# A helical minibinder against a bacterial cytoplasmic protein

The binder covered a mostly nonpolar surface of its target, a bacterial cytoplasmic protein. This surface was formed by one face of a helix near the start of the chain and a neighboring loop leading into another helix. No binder described here was made or tested; all structures and outcomes were computed.

Target sequence: MEKKVALFAFNGDPMCFVHVLLNALDMQTRGYNVKLVIEGSATRLIKTLAEPGAMFGELYQKVKQAGLIDAVCQACSAKMGTLQDAEAQGLPLNREMSGHPSMGHYRDEGYEIITF

Starting binder, 63 residues: SISEEEFGRIFDKYARFLAIEAGEAPAEELADAVLTEEDKRALEDNLDLYAKFFRLYMRRKNQ

This is the structural model for those sequences.
């Protein structure tokens, strides 16, 4: 039975976000179907981690190249000033639930929700 | 290969740097929180130790 998890990262503390990225990659290695959803104040980190020479920037690029980022909250990115960074990186901006990704959508698709 | 003790010191330096950036620690402490290029590589190259020390960090921060 395939394990399907949607990891919702709300916390903008870089130490917390790096740990979410590690879990996303580890779960993928274990054969899980993993979707990462970047939310809340964590949406500010898409700018920081994409900067040249950023610490943990290679880890962030690895997660992106693995196709794990399924949604970035559009409303939260606008609030944090990173909407253009998300667009420039080709990240999947999502606004389906009043400007935010919907946990209910992932539940309907059979994903367990894990919030960070 | 880095020892857990040496990694722990680097991890604590990184945590202090982030606290200063967030305004949670005095800016005058920045001289003691400057990460060398070697420090950054140690953090990036030892992600299993990172996960271990992150759990310790969260216990201290949010108990």
């Amino acid at each position: 039975m395939e394990k399907k998890v949607a990891l919702f990262a709300f916390n903008g503390d870089p130490m917390c976000f790096v740990h979410v990225l590690l879990n996303a990659l580890d779960m993928q290695t274990r054969g899980y179907n993993v979707k990462l959803v970047i939310e809340g104040s964590a949406t500010r980190l898409i700018k920081t981690l994409a900067e040249p020479g950023a610490m943990f920037g290679e880890l962030y690029q690895k997660v992106k190249q693995a196709g794990l980022i399924d949604a970035v909250c559009q409303a939260c990115s606008a609030k944090m000033g990173t909407l253009q960074d998300a667009e420039a990186q080709g990240l999947p901006l999502n606004r389906e639930m009043s400007g935010h990704p919907s946990m209910g959508h992932y539940r309907d698709e059979g994903y367990e929700i894990i919030t960070f | 290969s880095i020892s857990e003790e040496e990694f722990g010191r680097i991890f604590d330096k990184y945590a202090r740097f982030l606290a200063i950036e967030a305004g949670e620690a005095p800016a005058e402490e920045l001289a003691d929180a400057v990460l060398t290029e070697e420090d950054k590589r140690a953090l990036e190259d030892n992600l299993d130790l990172y996960a271990k020390f992150f759990r310790l960090y969260m216990r201290r921060k949010n108990q």

The target helix presented Pro14, Met15, Cys16, Val18, His19 and Leu22, with Asp13 just before it. The loop ran from Gly53 through Met55 and Phe56. The binder's first and fourth helices gathered around target Met15, while its third lay along the loop. Each design was made from the incumbent, the best design up to that point, and ranked against it.

## Between the target's helix and loop

Tyr50Ser ranked worse than the starting binder. Binder Tyr50, on the fourth helix, had hydrogen-bonded to the backbone of target Met15 and rested its ring against Val18 and Phe56. With serine, the complex could not be modelled with confidence. Serine keeps a hydroxyl but holds it close to the backbone, so it probably could neither reach the same partner nor fill the space left by the ring.

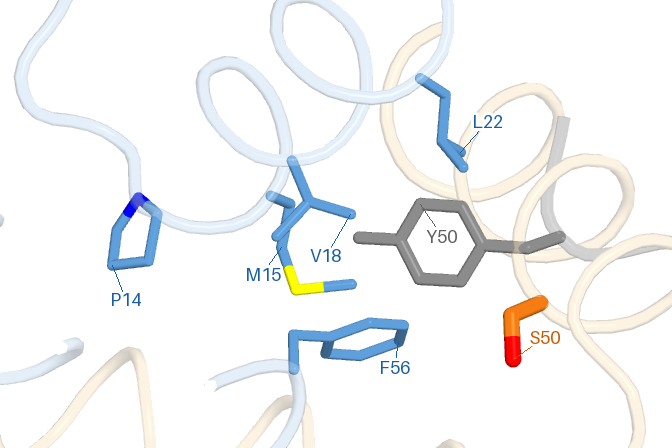
Tyr50Ser, with the old side chain in gray, the new one in orange, and target Pro14, Met15, Val18, Leu22 and Phe56 in blue. These views use one predicted model apiece and draw its polar contacts as dashes; the text follows the consensus of the predictions, so the two can differ.

Lys40Arg ranked better and became the incumbent. On the binder's third helix, Lys40 had lain against target Met55, and arginine did the same. Its broad, flat guanidinium group may cover a methionine more effectively while keeping the positive charge, but the contacts showed no difference that explained the gain.

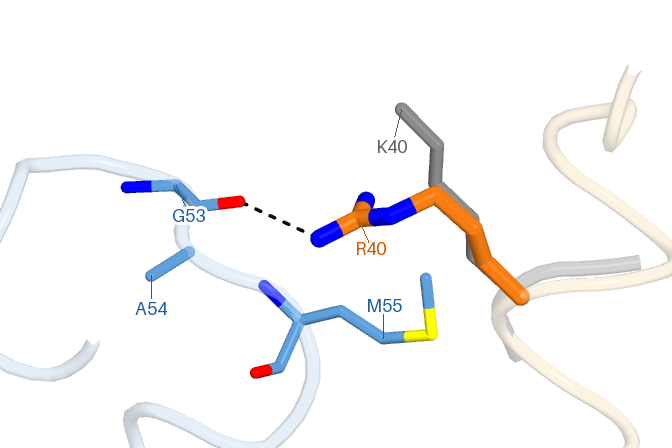
Lys40Arg beside target Gly53, Ala54 and Met55.

## Around target Met55 and Phe56

With Glu44Asp, the design ranked far worse. Binder Glu44, a turn along from Arg40, had touched target Met55 and Phe56 and hydrogen-bonded to the Phe56 backbone. The aspartate version had no reliable placement on the target. Since the charge was unchanged, the likely problem was reach: aspartate is one methylene shorter and also offers less nonpolar surface to the loop.

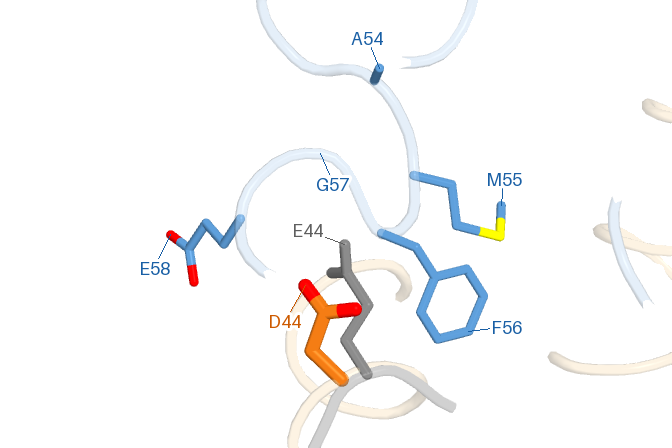
Glu44Asp and the target stretch from Ala54 to Glu58.

Tyr14Val also came out far worse. From the binder's first helix, Tyr14 had spanned both parts of the site, contacting target Met15, Met55 and Phe56. The valine design's binding mode was uncertain. A short, branched side chain presumably could not bridge that distance, and valine is also a relatively poor helix former.

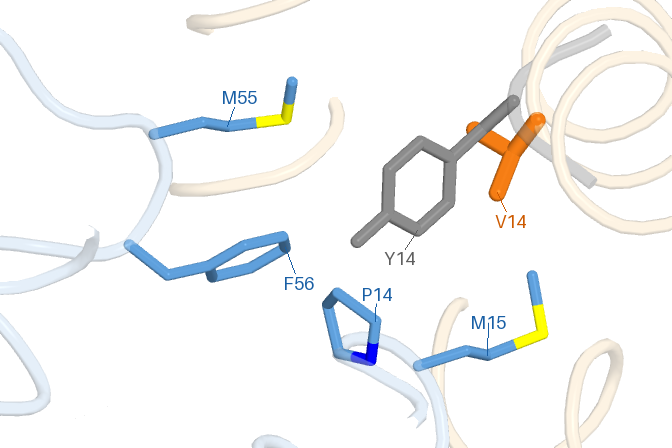
Tyr14Val, overlaid on the earlier design's pose, with target Pro14, Met15, Met55 and Phe56.

Glu44Asn ranked far worse than the incumbent. In place of glutamate's hold on target Met55 and Phe56, there was no dependable interface to examine. Asparagine can form hydrogen bonds, but it is as short as aspartate and lacks the charge. Together, the two results suggested that a polar group on a shorter arm was not enough here.

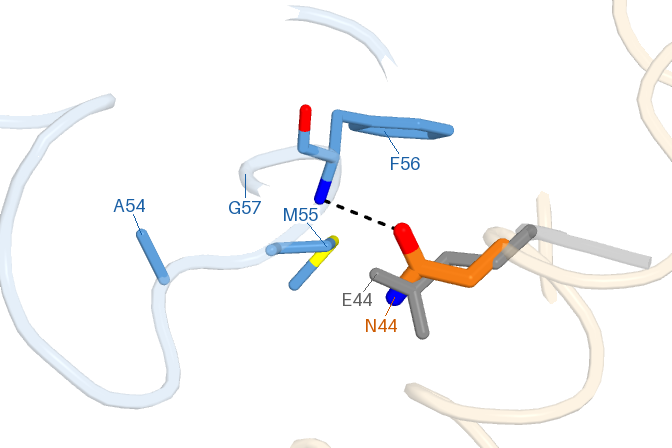
Glu44Asn near target Ala54, Met55, Phe56 and Gly57.

The Leu43His design ranked far worse. Binder Leu43, on the third helix, only grazed target Met55 and Phe56 in the incumbent, yet histidine left the docking in doubt. The loss of such light contact hardly accounted for this. A rigid, polar ring may have been poorly accommodated beside those nonpolar residues, or may have disturbed the binder's own packing.

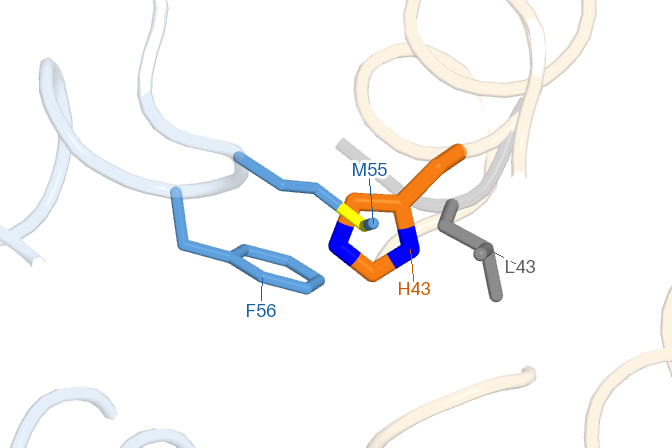
Leu43His, superimposed on the earlier design's pose, beside target Met55 and Phe56.

Glu44His likewise fell far down the ranking. Glutamate's contacts with the target loop again gave way to an unreliable model. Histidine is bulkier than the earlier replacements, but it has neither glutamate's flexible arm nor its carboxylate. The position appeared to need that combination of length and chemistry.

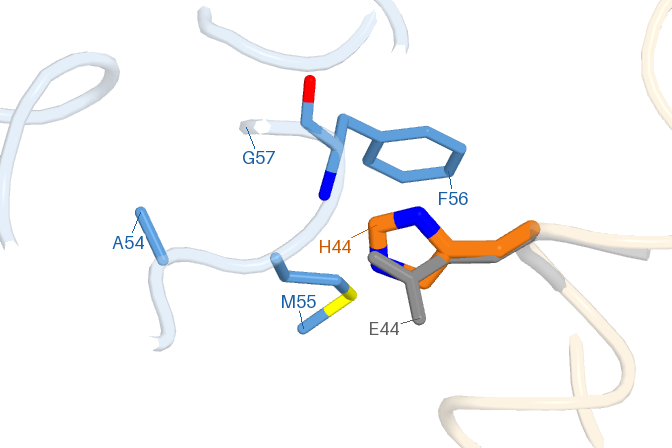
Glu44His, placed on the earlier design's pose, with target Ala54 through Gly57.

For Tyr14Phe, the ranking was far worse. Phenylalanine retained the ring that had met target Met15, Met55 and Phe56, but no trustworthy complex emerged. Binder Tyr14 had shown no hydrogen bond to the target, so the contacts did not explain why its hydroxyl mattered. Size alone, a plausible account for valine, could not readily cover both results.

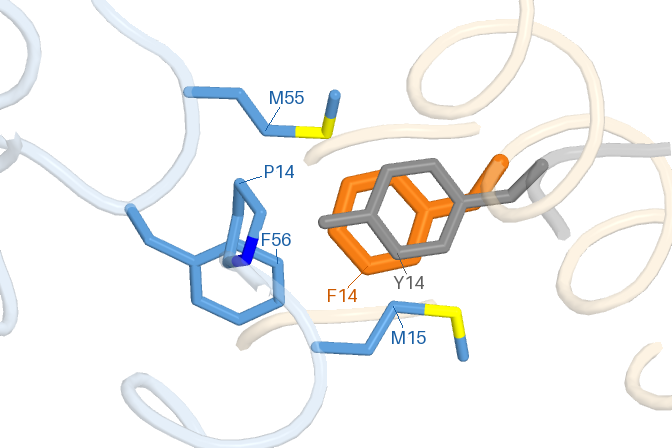
Tyr14Phe among target Pro14, Met15, Met55 and Phe56.

## The target's helix face and the adjoining loop

Phe54Leu ranked far better, making Lys40Arg + Phe54Leu the incumbent. On the binder's fourth helix, Phe54 had sat against target Met15, Cys16 and His19, and the smaller leucine kept those partners.

The differences appeared elsewhere. Binder Leu43 now pressed against target Phe56, Glu44 reached Leu22, and Leu47 reached Asn23. Meanwhile, Glu44 lost its contact with Met55 and its hydrogen bond to the Phe56 backbone, and binder Tyr50 parted from Phe56. The smaller side chain seemed to let the binder settle differently on the helix face. Evidently the Glu44 hydrogen bond was not required in every arrangement.

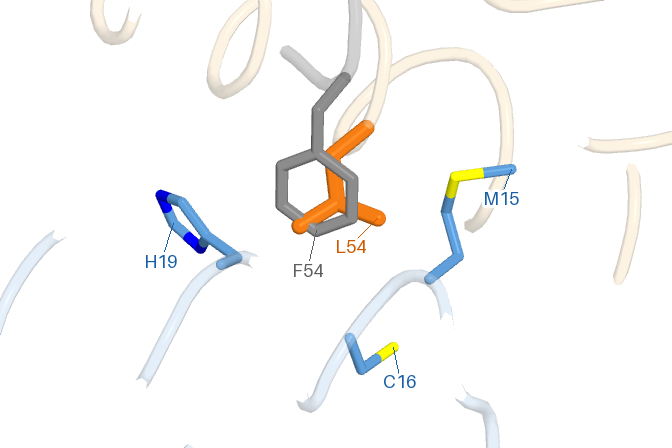
Phe54Leu against target Met15, Cys16 and His19.

Leu47Met + Tyr57Asp ranked far worse. Both positions lay on the binder's fourth helix, where Leu47 had contacted target Leu22, Asn23 and Asp26, while Tyr57 had leaned on Asp13 and Met15 and hydrogen-bonded to Asp13. The new design could not be positioned with any certainty. Aspartate removed a ring and would have put a negative charge near target Asp13, and methionine traded a compact side chain for a more flexible one. Either could have contributed, since neither was tried alone.

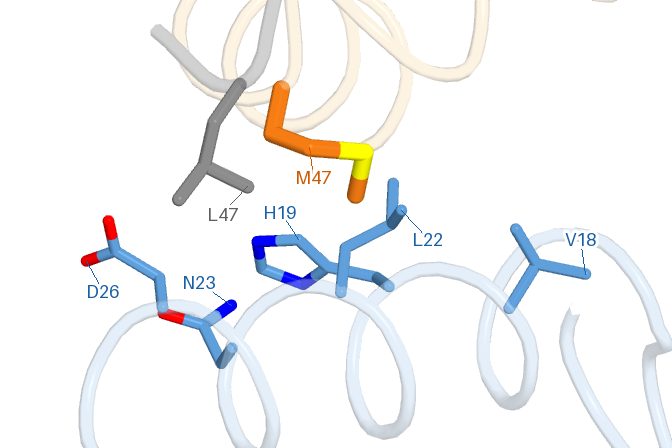
Leu47Met, overlaid on the earlier design's pose, with target Val18, His19, Leu22, Asn23 and Asp26.

Leu43Ala + Leu54Phe ranked better and took over as incumbent. Binder Ala43 still touched target Phe56, and the restored Phe54 met Met15, Cys16 and His19 as leucine had. Binder Arg40 gained a hydrogen bond to the backbone of target Gly53, Glu44 recovered its bond to the Phe56 backbone, and Tyr14 picked up Pro14. In exchange, Glu44 left target Leu22, and Leu47 left Asn23 and Asp26.

This design differed from the earlier Lys40Arg incumbent only by Leu43Ala, so alanine was an improvement when position 54 was phenylalanine. Its small, helix-favoring side chain may have let the third helix sit more snugly against the target loop.

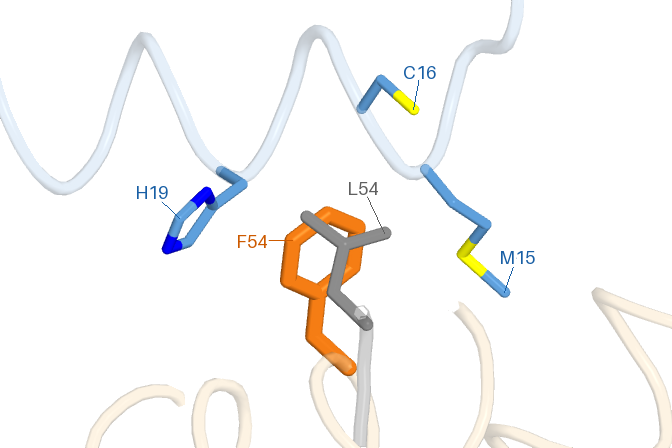
Leu54Phe next to target Met15, Cys16 and His19.

With Arg40Lys + Phe54Leu, the design ranked far worse. Binder Lys40 kept both the hydrogen bond to the backbone of target Gly53 and the contact with Met55. Leu54 still reached target Met15 and His19 but no longer touched Cys16. That lost contact suggested a looser fit on the helix face, though it was a small change for so large a drop, and this design alone could not separate the two substitutions.

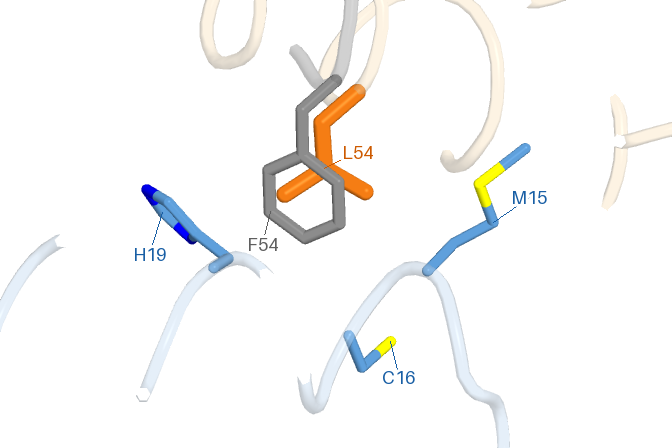
Phe54Leu with target Met15, Cys16 and His19.

Phe54Leu by itself ranked far worse than the incumbent. Where phenylalanine had covered target Met15, Cys16 and His19, leucine now yielded no credible docking, even with Arg40 retained. The same substitution had been a large gain earlier, and the only difference was binder position 43, then leucine and now alanine. The two positions therefore appeared coupled. Perhaps shrinking either allowed a better fit, while shrinking both left too little bulk to support the interface.

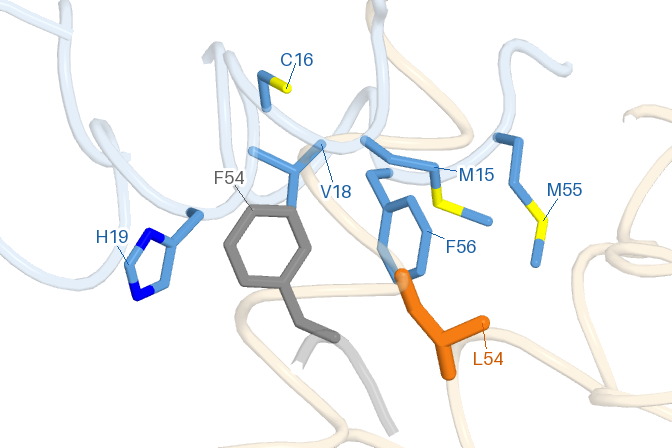
Phe54Leu, superimposed on the earlier design's pose, with target Met15, Cys16, Val18, His19, Met55 and Phe56.

Arg40Tyr produced a far worse ranking. Binder Arg40 had lain along target Met55 while hydrogen-bonding to the Gly53 backbone, whereas the tyrosine design's orientation was unresolved. Both arginine and lysine had managed those interactions. A long, flexible chain with a positive tip probably suited this loop better than a stiff, neutral ring.

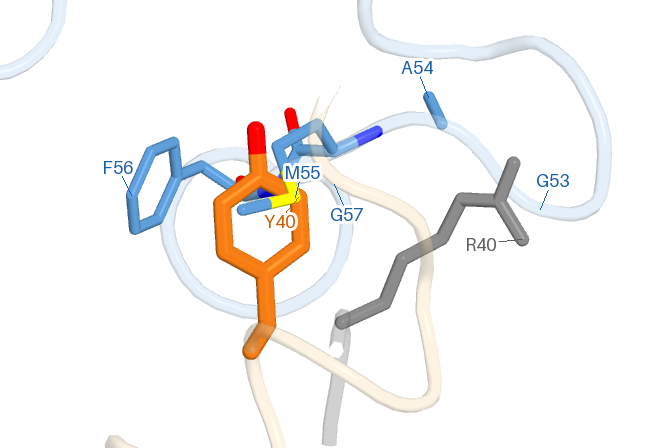
Arg40Tyr, placed on the earlier design's pose, along target Gly53 through Gly57.

Phe54Met ranked far worse as well. The ring's contacts with target Met15, Cys16 and His19 were exchanged for a poorly defined complex. Methionine is nonpolar and comparably long, but narrower and more flexible. Together with the leucine result, this suggested that a binder carrying Ala43 needed a broad side chain at position 54.

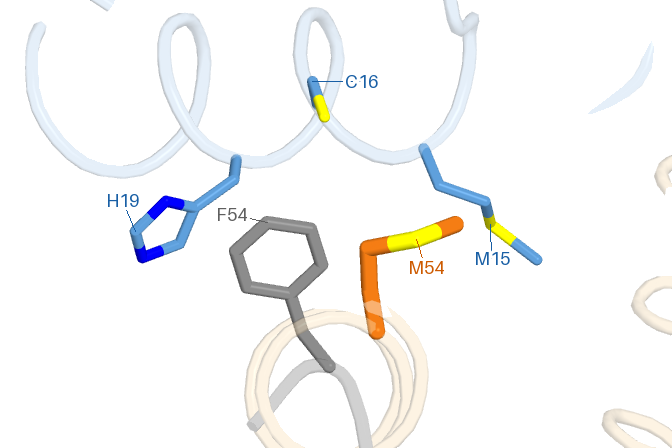
Phe54Met, overlaid on the earlier design's pose, near target Met15, Cys16 and His19.

The Tyr50Glu + Phe54His design ranked far worse. In the incumbent, binder Tyr50 hydrogen-bonded to the backbone of target Met15 and nestled among Met15, Val18, His19, Leu22 and Phe56, with Phe54 covering the adjacent patch. No convincing complex was obtained after the change. Glutamate would have brought a charge into largely nonpolar surroundings, and histidine is smaller and more polar than phenylalanine. Both were plausible liabilities, but their effects could not be separated.

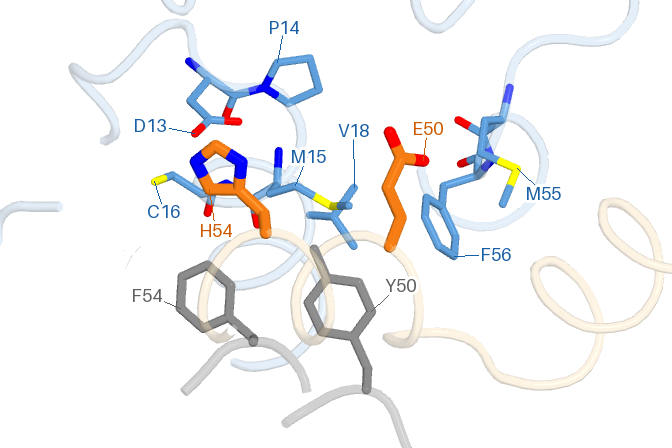
Tyr50Glu + Phe54His, superimposed on the earlier design's pose, with target Asp13, Pro14, Met15, Cys16, Val18, Met55 and Phe56.

## The whole interface

The best design overall was Lys40Arg + Leu43Ala, with the original Phe54. It ranked far better than the starting binder, and its interface was predicted with confidence.

Final binder: SISEEEFGRIFDKYARFLAIEAGEAPAEELADAVLTEEDRRAAEDNLDLYAKFFRLYMRRKNQ

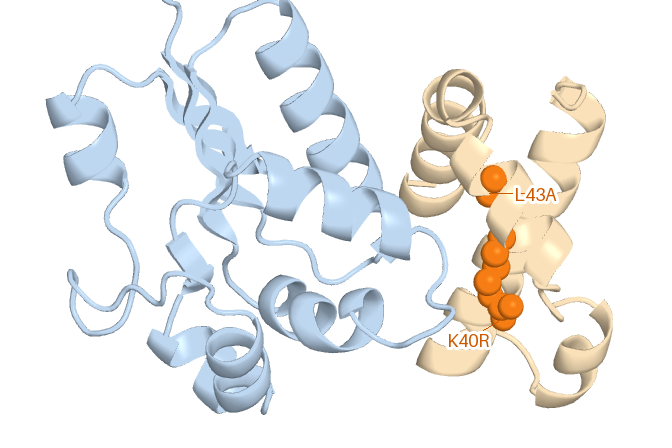
The final complex, with the target in pale blue, the binder in pale orange, and the side chains that differ from the start as orange spheres.

The predictions favored a nonpolar, aromatic-rich cover over target Met15 and Phe56. Binder Tyr14 and Tyr50 each contacted both, and no replacement tried for either was tolerated, including phenylalanine at 14. Binder Phe11, Leu18, Leu35, Leu47 and Met58 completed the nonpolar surface. At its edge, binder Tyr57 hydrogen-bonded to target Asp13 and Lys61 formed a salt bridge with it, which argued against acidic residues there. None of these supporting positions was varied alone.

Along the target loop, the predictions favored long, charged side chains that could reach the backbone. Arginine did best at binder position 40, bonding to Gly53 and covering Met55. Glutamate was preferred at 44, where it finally bonded to the backbone from Phe56 through Leu59, at the start of a target helix, despite the nearby like charge of target Glu58.

Binder positions 43 and 54 were best chosen together: the predictions favored Ala43 with Phe54, followed by Leu43 with Leu54. They disfavored pairing Ala43 with leucine or methionine at 54, shortening the side chains at 14, 44 or 50, and placing histidine at 43 or 44 or tyrosine at 40.